# Antibody variants against a Moritella HPt domain-containing protein

The binder, an antibody Fv, covers a mostly helical surface of an HPt domain-containing protein from Moritella, where hydrophobic side chains lie among acidic and other polar ones.

Target sequence: MNIDISDSLRHFFGRYSEERRLPLYRALVEELVNIHQQTALVDNDEKLNALKHQLKGICRYLSLALDEQINMMATLGQLHCLTDNIYGQVAAIEDEL

Starting design: VH: QVQLVQSGAEVKKPGSSVKVSCKASGGAFLAALIHWVRQAPGQGLEYLGYIFPLRDQTNYNEKFKGRVTITADKSTSTAYMELSSLRSEDTAVYYCARGLLIPTDGSEDYWGQGTMVTVSS VL: DVVMTQSPLSLPVTLGQPASISCRSSQSLQNKFGTNWLYWFQQRPGQSPRRLIYKASNRDSGVPDRFSGSGSGTDFTLKISRVEAEDVGVYYCMQSINLLWTFGQGTKLEIK

Here is the predicted structure of the unmutated complex.
Amino acid sequence: MNIDISDSLRHFFGRYSEERRLPLYRALVEELVNIHQQTALVDNDEKLNALKHQLKGICRYLSLALDEQINMMATLGQLHCLTDNIYGQVAAIEDEL
Amino acid sequence: QVQLVQSGAEVKKPGSSVKVSCKASGGAFLAALIHWVRQAPGQGLEYLGYIFPLRDQTNYNEKFKGRVTITADKSTSTAYMELSSLRSEDTAVYYCARGLLIPTDGSEDYWGQGTMVTVSS
Amino acid sequence: DVVMTQSPLSLPVTLGQPASISCRSSQSLQNKFGTNWLYWFQQRPGQSPRRLIYKASNRDSGVPDRFSGSGSGTDFTLKISRVEAEDVGVYYCMQSINLLWTFGQGTKLEIK
């Protein structure tokens, strides 16, 4: 799944004052790194739904309408790939904050 | 444009320490890994370790057991590598390199210009 | 530790001819999702290393299409379809499957 979320990220951070942006960015990156690492470590379905719930929470917070797409994900690999894509785009805007 | 600018060349005596800086601009620093690599004259690339500035998390090549320390100053987007108990075989060009945890298009991976460290007895 | 072994270590090539460099790892570089954590770097004389290929087969932006990477698991290859004068330098494979890097010995490419 390849989505461009750059405008959504700029809208999200643009709602906040300059001193609020970096702590929010750190929290966002920390959550994405945790999901990324967990998709690599867990084996089967045991944590798949919990990780899907976490990523849906992040996407809602960023105003990304991805609930149905994430709900339809059946594998850790699908979730890993989407998490990687979001992380990369979040990292790409760090120098704008 | 991502840029990594390193501190200047150093001449050191055996037994002393050296601290090389690597200032990152134009891209991720907190979300990135900052790697350190060295190259002795006429030799290949040798890995020292990395720091993940977001977590202040480091990991080192076992070969440099207890001699290397990598740190980061988040406020200046600068990473540091300190190598102690220097020997003549530590004479090398020291590079920093930025890589994301998840590699993407090559515009995200950059190397500093290198810092020559000469250890002479 | 993951050991990376390159061959050949010295590669004299005639301008316009193809070149091929092999890299073998002591362990599989493929993760559970099928990604190969293998990279190719070029170091021109007097310069810092430059990444050419990431994840075994993906060319970095600005890398000419005469460079290609292939392979999986423990065996990987960098190919240059037609060597140009600017390709002179040392080529390194590198692994990052557990975030700590390990480099191959390097392959010095020279024009005959």
């Amino acid at each position: 799944m390849n989505i461009d979320i750059s405008d959504s990220l700029r809208h999200f951070f643009g709602r906040y004052s300059e001193e609020r942006r970096l702590p929010l960015y750190r929290a966002l990156v920390e959550e994405l790194v945790n999901i990324h690492q967990q998709t690599a470590l867990v084996d089967n379905d045991e944590k798949l739904n919990a990780l899907k719930h976490q990523l849906k929470g992040i996407c809602r917070y960023l105003s990304l309408a991805l609930d149905e797409q994430i709900n339809m994900m059946a594998t850790l690999g699908q979730l890993h790939c989407l998490t990687d894509n979001i992380y990369g785009q979040v990292a790409a805007i760090e120098d704008e904050l | 444009q991502v840029q990594l600018v390193q501190s200047g060349a150093e001449v050191k005596k055996p037994g002393s320490s050296v601290k090389v800086s690597c200032k990152a601009s134009g891209g991720a620093f907190l979300a990135a890994l900052i790697h350190w690599v060295r190259q002795a004259p006429g030799q290949g690339l040798e890995y020292l370790g990395y720091i993940f500035p977001l977590r202040d998390q480091t990991n080192y090549n076992e070969k440099f057991k207890g001699r290397v320390t990598i740190t980061a100053d988040k406020s200046t987007s600068t990473a540091y590598m300190e190598l102690s108990s220097l020997r003549s075989e530590d004479t090398a060009v020291y590079y920093c390199a930025r890589g994301l945890l998840i590699p993407t298009d090559g515009s995200e991976d950059y190397w500093g210009q290198g810092t020559m460290v000469t250890v002479s007895s | 530790d993951v050991v990376m072994t390159q061959s050949p270590l010295s590669l004299p090539v005639t301008l316009g001819q193809p070149a091929s460099i092999s890299c073998r790892s002591s362990q599989s570089l493929q993760n559970k999702f099928g990604t190969n954590w293998l990279y190719w770097f070029q170091q021109r004389p007097g310069q810092s290393p430059r990444r050419l290929i990431y994840k075994a087969s993906n060319r970095d932006s600005g890398v000419p299409d005469r460079f290609s990477g292939s392979g999986s698991g423990t065996d990987f290859t960098l190919k240059i379809s037609r060597v140009e004068a600017e390709d002179v330098g040392v080529y390194y494979c590198m692994q990052s499957i557990n975030l700590l890097w390990t480099f191959g010995q390097g392959t010095k490419l020279e024009i005959k």

Binder residues carry the prefix H: or L: for the heavy or light chain, and target residues carry none. Numbering is sequential along each chain. Every structure and every statement about binding comes from prediction, not measurement.

At the start, CDR-H1 lies against A91, E94 and D95, and CDR-H2 against R26, V29 and E30. CDR-H3 covers V33, H36, D84 and Y87, while CDR-L1 reaches the patch around A40 and H80. Each round makes one mutation in the baseline, the best design so far.

## 1. Position H:55, R to Y

R to Y at position H:55, in CDR-H2, is predicted to be severely damaging. The arginine lies against E30 and forms a salt bridge with it, which neutral tyrosine cannot do. The variant has no reliable pose, so its new contacts are unknown.

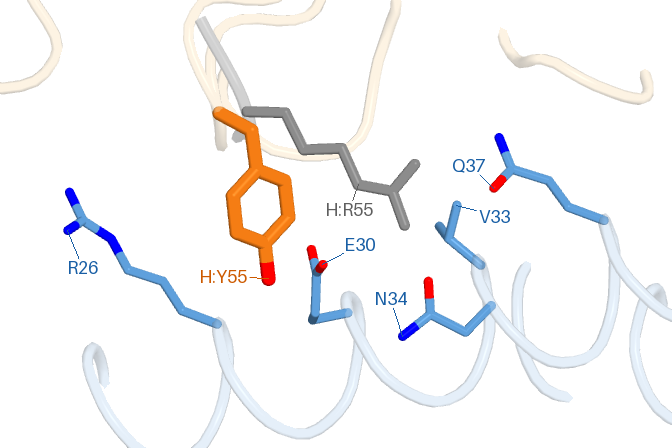
R to Y at H:55, overlaid on the baseline pose, with the old side chain gray, the new one orange, and target residues including E30 and N34 blue. The close-ups each come from a single predicted structure, whose polar contacts are dashed; some don't hold up in repeat predictions, and the text doesn't count them.

## 2. Position H:55, R to L

With R to L at position H:55, the modelled interaction gets weaker. Leucine still touches E30 but cannot pair with its charge, a likely cause of the decline. Contacts of H:L30 with L22 and H:L54 with E30 also disappear.

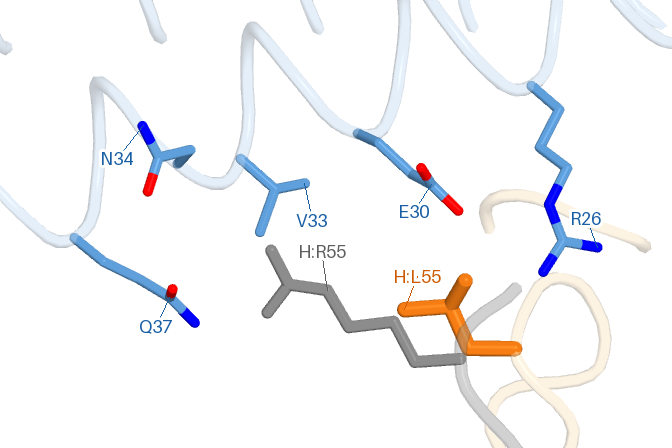
R to L at H:55, near target E30, V33 and N34.

## 3. Position H:55, R to K

R to K at position H:55 comes out behind in the prediction. Lysine keeps the positive charge but only grazes E30, without the salt bridge. H:G27 loses its hydrogen bond to D95, and H:L30 its contact with L22. Charge alone seems insufficient: arginine's reach and broad guanidinium group probably matter.

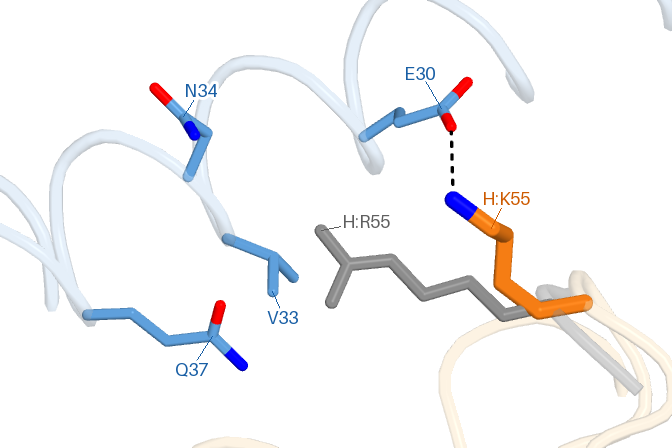
R to K at H:55, with target E30, N34 and Q37.

## 4. Position H:31, A to L

The calculation strongly disfavors A to L at position H:31, in CDR-H1. Alanine fits against V29 and A91 while its backbone hydrogen-bonds to Y87 and E94. The leucine variant cannot be placed with confidence. With the backbone so close to the target, there may be no room for a larger side chain.

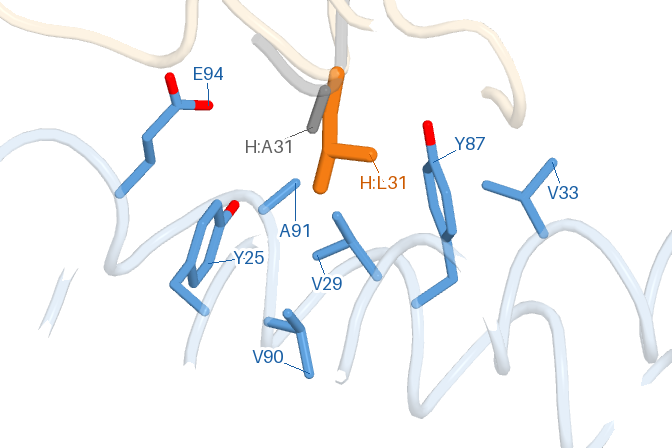
A to L at H:31, among target V29, Y87, A91 and E94.

## 5. Position H:29, F to V

F to V at position H:29, in CDR-H1, is predicted to weaken binding greatly. Both residues make a backbone hydrogen bond to E94, but the nearby bond from H:G27 to D95 is lost. Since phenylalanine meets the target through its backbone, its ring may serve to hold the loop in shape.

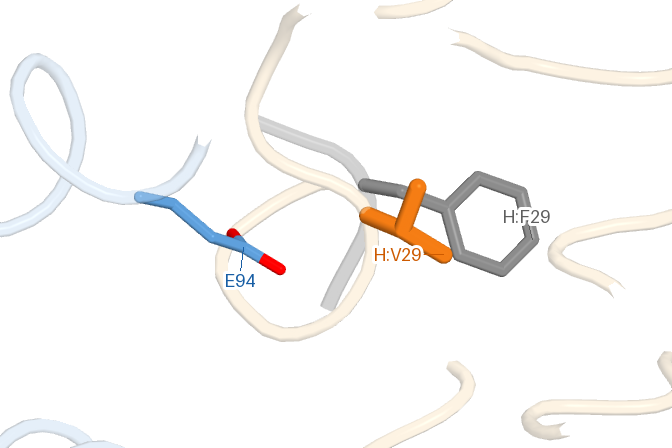
F to V at H:29, beside target E94.

## 6. Position H:54, L to K

L to K at position H:54, in CDR-H2, falls far behind in the prediction. Leucine rests against R26, V29 and E30, whereas the lysine variant has no dependable pose. Despite the nearby acid, a positive charge probably sits poorly beside hydrophobic V29 and positive R26.

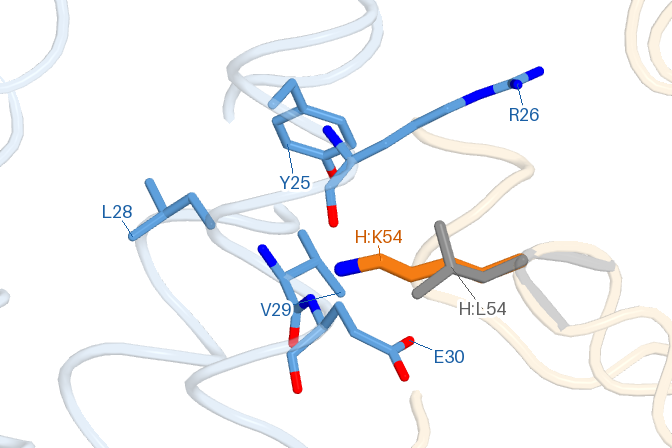
L to K at H:54, overlaid on the baseline pose, with target R26, V29 and E30.

## 7. Position H:29, F to I

After F to I at position H:29, the modelled interaction gets much weaker. The pose is too uncertain to tell whether the backbone bond to E94 survives. Isoleucine and valine are both hydrophobic and beta-branched, which suggests that hydrophobicity alone cannot replace phenylalanine's shape.

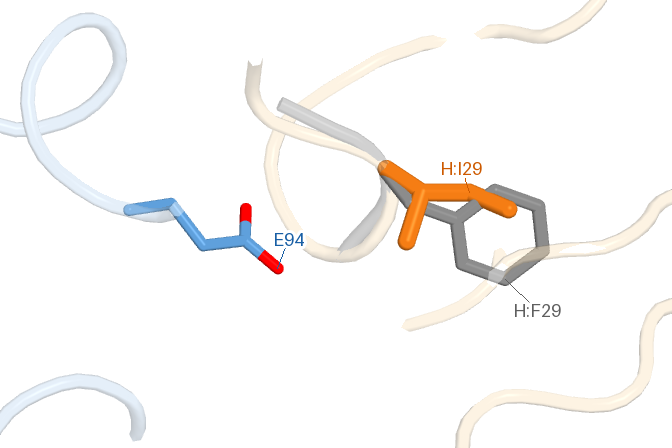
F to I at H:29, beside target E94.

## 8. Position H:28, A to G

A to G at position H:28, in CDR-H1, is predicted to be highly damaging. Alanine contacts A91 and E94, and no trustworthy pose emerges for glycine. Removing the methyl group plausibly costs packing and loosens a loop that hydrogen-bonds through its backbone.

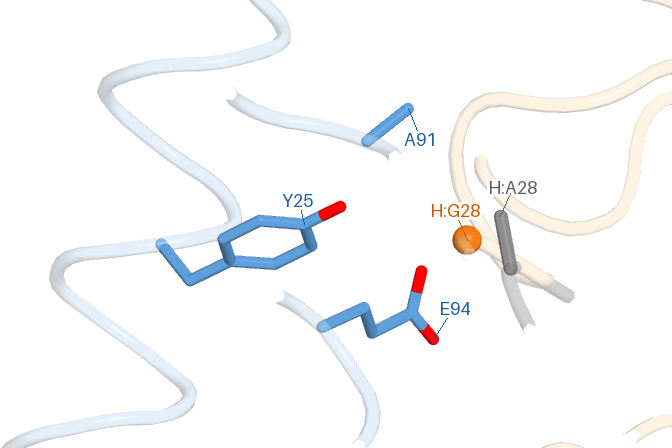
A to G at H:28, with target Y25, A91 and E94.

## 9. Position L:33, F to T

F to T at position L:33, in CDR-L1, is disfavored by the calculation. The ring spans T39, A40, L76, G77 and H80, while threonine reaches only G77 and H80. The pose shifts, and L:K32 loses its packing against A40 and its hydrogen bonds to T39 and A40. The broad ring may therefore both cover this patch and steady its neighbor.

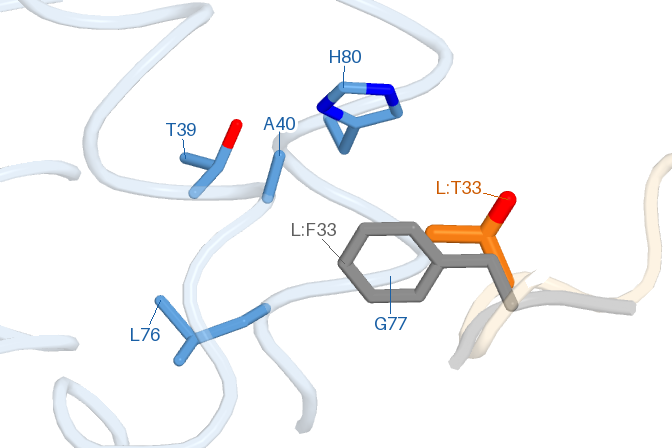
F to T at L:33, against target T39, A40, L76, G77 and H80.

## 10. Position L:31, N to D

N to D at position L:31, in CDR-L1, is predicted to strengthen binding and joins the baseline. Neither residue holds a steady contact with the target, so contacts do not explain the gain. Aspartate adds negative charge at nearly the same size, which might affect the loop indirectly.

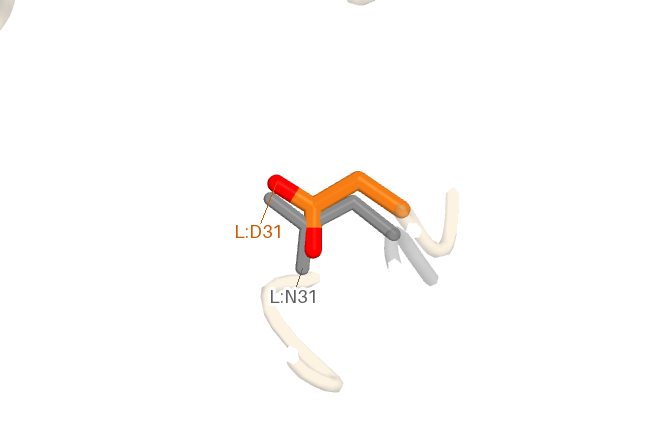
N to D at L:31, with no target residue close enough to draw.

## 11. Position H:27, G to K

G to K at position H:27, in CDR-H1, comes out behind the new baseline in the prediction. Glycine's backbone hydrogen bond to D95 gives way to lysine packing against E94 and L97 and bonding to the L97 backbone. These new contacts apparently do not make up for the lost bond or for glycine's backbone freedom.

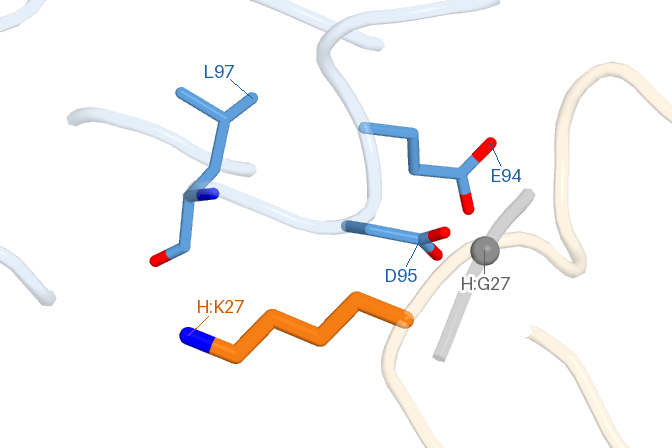
G to K at H:27, with the old binder overlaid on the new pose near target E94, D95 and L97.

## 12. Position L:32, K to S

The modelled interaction gets far weaker with K to S at position L:32, in CDR-L1. Lysine lies against A40 and hydrogen-bonds to the backbone of T39, A40 and V42, where a helix runs into a loop. Serine merely brushes A40. Helix ends expose carbonyl oxygens that suit an ammonium group, and serine is probably too short to reach them.

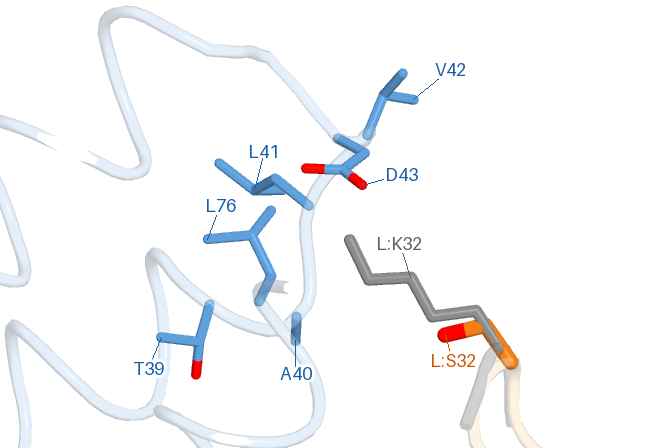
K to S at L:32, near target T39, A40 and V42.

## 13. Position H:104, T to S

T to S at position H:104, in CDR-H3, is predicted to be tolerated, with essentially no change. Threonine only skims D84 and G88, and serine makes no lasting contact, so the methyl group seems to contribute little here. The baseline keeps threonine.

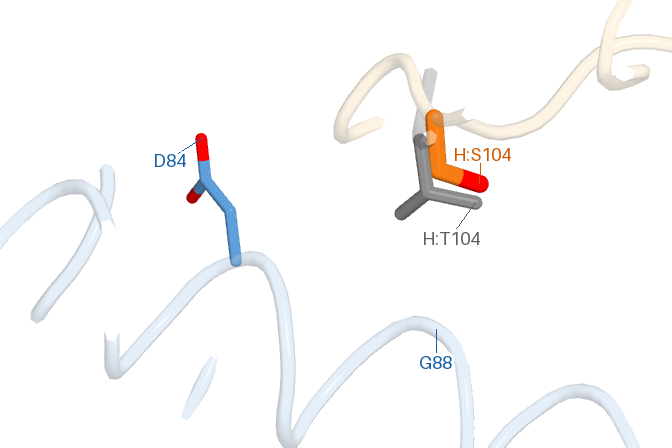
T to S at H:104, near target D84 and G88.

## 14. Position H:101, L to R

L to R at position H:101, in CDR-H3, is predicted to be advantageous and is carried forward. Leucine contacts V33, while arginine keeps that contact and extends to Y87. H:T104 also settles against D84. No salt bridge appears for the arginine, so the gain may come from wider packing by its long side chain.

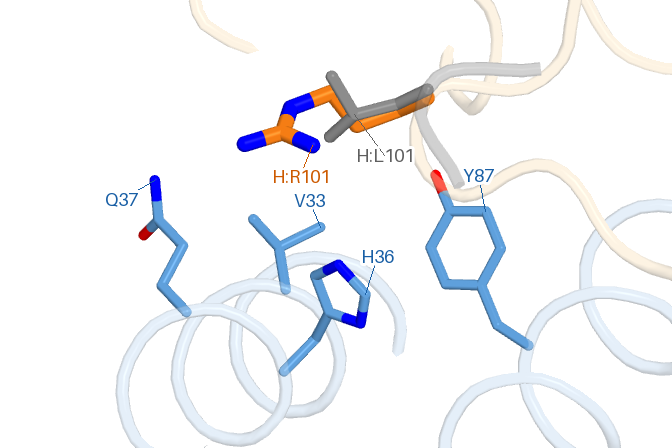
L to R at H:101, with target V33, H36, Q37 and Y87.

## 15. Position H:52, F to W

F to W at position H:52, in CDR-H2, comes out about level in the prediction, and phenylalanine stays. Either ring rests on V33, so the larger one gains no new partner. The variant also lacks the baseline's hydrogen bond from H:R55 to N34, with no clear net cost.

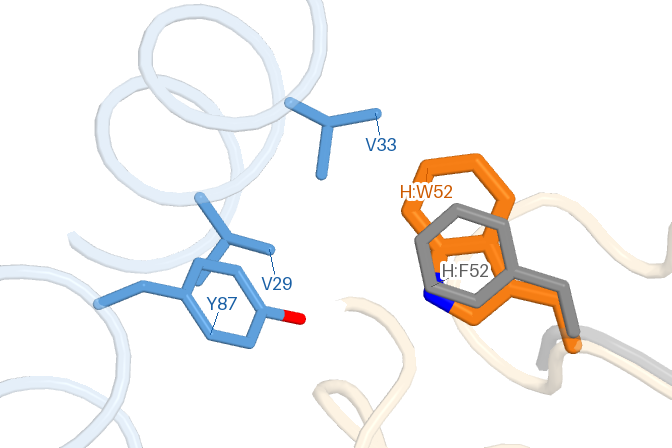
F to W at H:52, with target V29, V33 and Y87.

## 16. Position H:100, L to I

L to I at position H:100, in CDR-H3, is predicted to weaken binding, so leucine stays. Leucine contacts A91, whereas isoleucine meets Y87 instead, and L:F33 loses its contact with T39. Branching closer to the backbone seems to redirect the packing, although size and hydrophobicity are much the same.

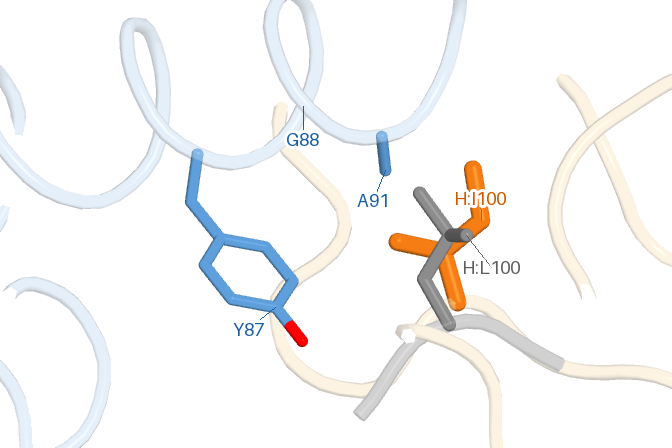
L to I at H:100, with target Y87, G88 and A91.

## The final design

The best design of the series combines N to D at position L:31 with L to R at position H:101. It comes out far ahead of the start in the prediction, and its interface is modelled with confidence.

Final sequence: VH: QVQLVQSGAEVKKPGSSVKVSCKASGGAFLAALIHWVRQAPGQGLEYLGYIFPLRDQTNYNEKFKGRVTITADKSTSTAYMELSSLRSEDTAVYYCARGLRIPTDGSEDYWGQGTMVTVSS VL: DVVMTQSPLSLPVTLGQPASISCRSSQSLQDKFGTNWLYWFQQRPGQSPRRLIYKASNRDSGVPDRFSGSGSGTDFTLKISRVEAEDVGVYYCMQSINLLWTFGQGTKLEIK

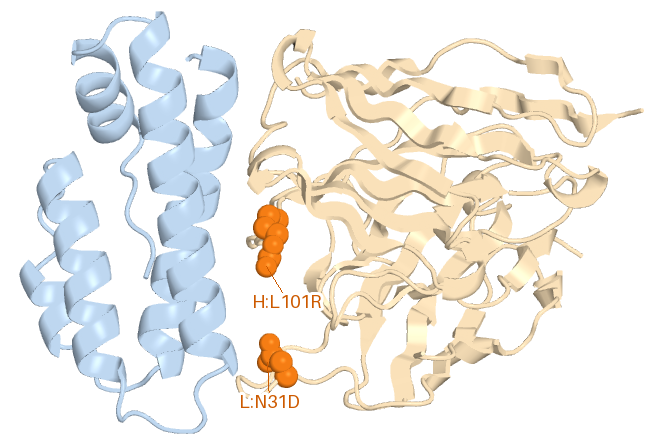
The final complex, with the target pale blue, the binder pale orange, and the changed side chains L:D31 and H:R101 as orange spheres.

## What this target wants from a binder

Around A91, E94 and D95, the predictions favor a close-fitting CDR-H1 that hydrogen-bonds through its backbone, with glycine at H:27, alanine at H:28 and H:31, and phenylalanine at H:29. Beside V29 and E30, they favor hydrophobic leucine at H:54 and salt-bridging arginine at H:55.

Over V33, Y87 and A91, the calculation prefers leucine at H:100 and the longer arginine at H:101. It accepts either tested aromatic ring at H:52, and threonine or serine at H:104, although serine is tested only alongside H:L101. In CDR-L1, it favors lysine at L:32 for the backbone at the helix end, a broad ring at L:33, and aspartate at L:31.

The predictions argue against adding bulk at H:27 or H:31, trimming H:28, L:32 or L:33, putting lysine at H:54, and using beta-branched residues at H:29 or H:100. Even lysine for arginine at H:55 is disfavored, so side-chain shape appears to matter here alongside chemical class.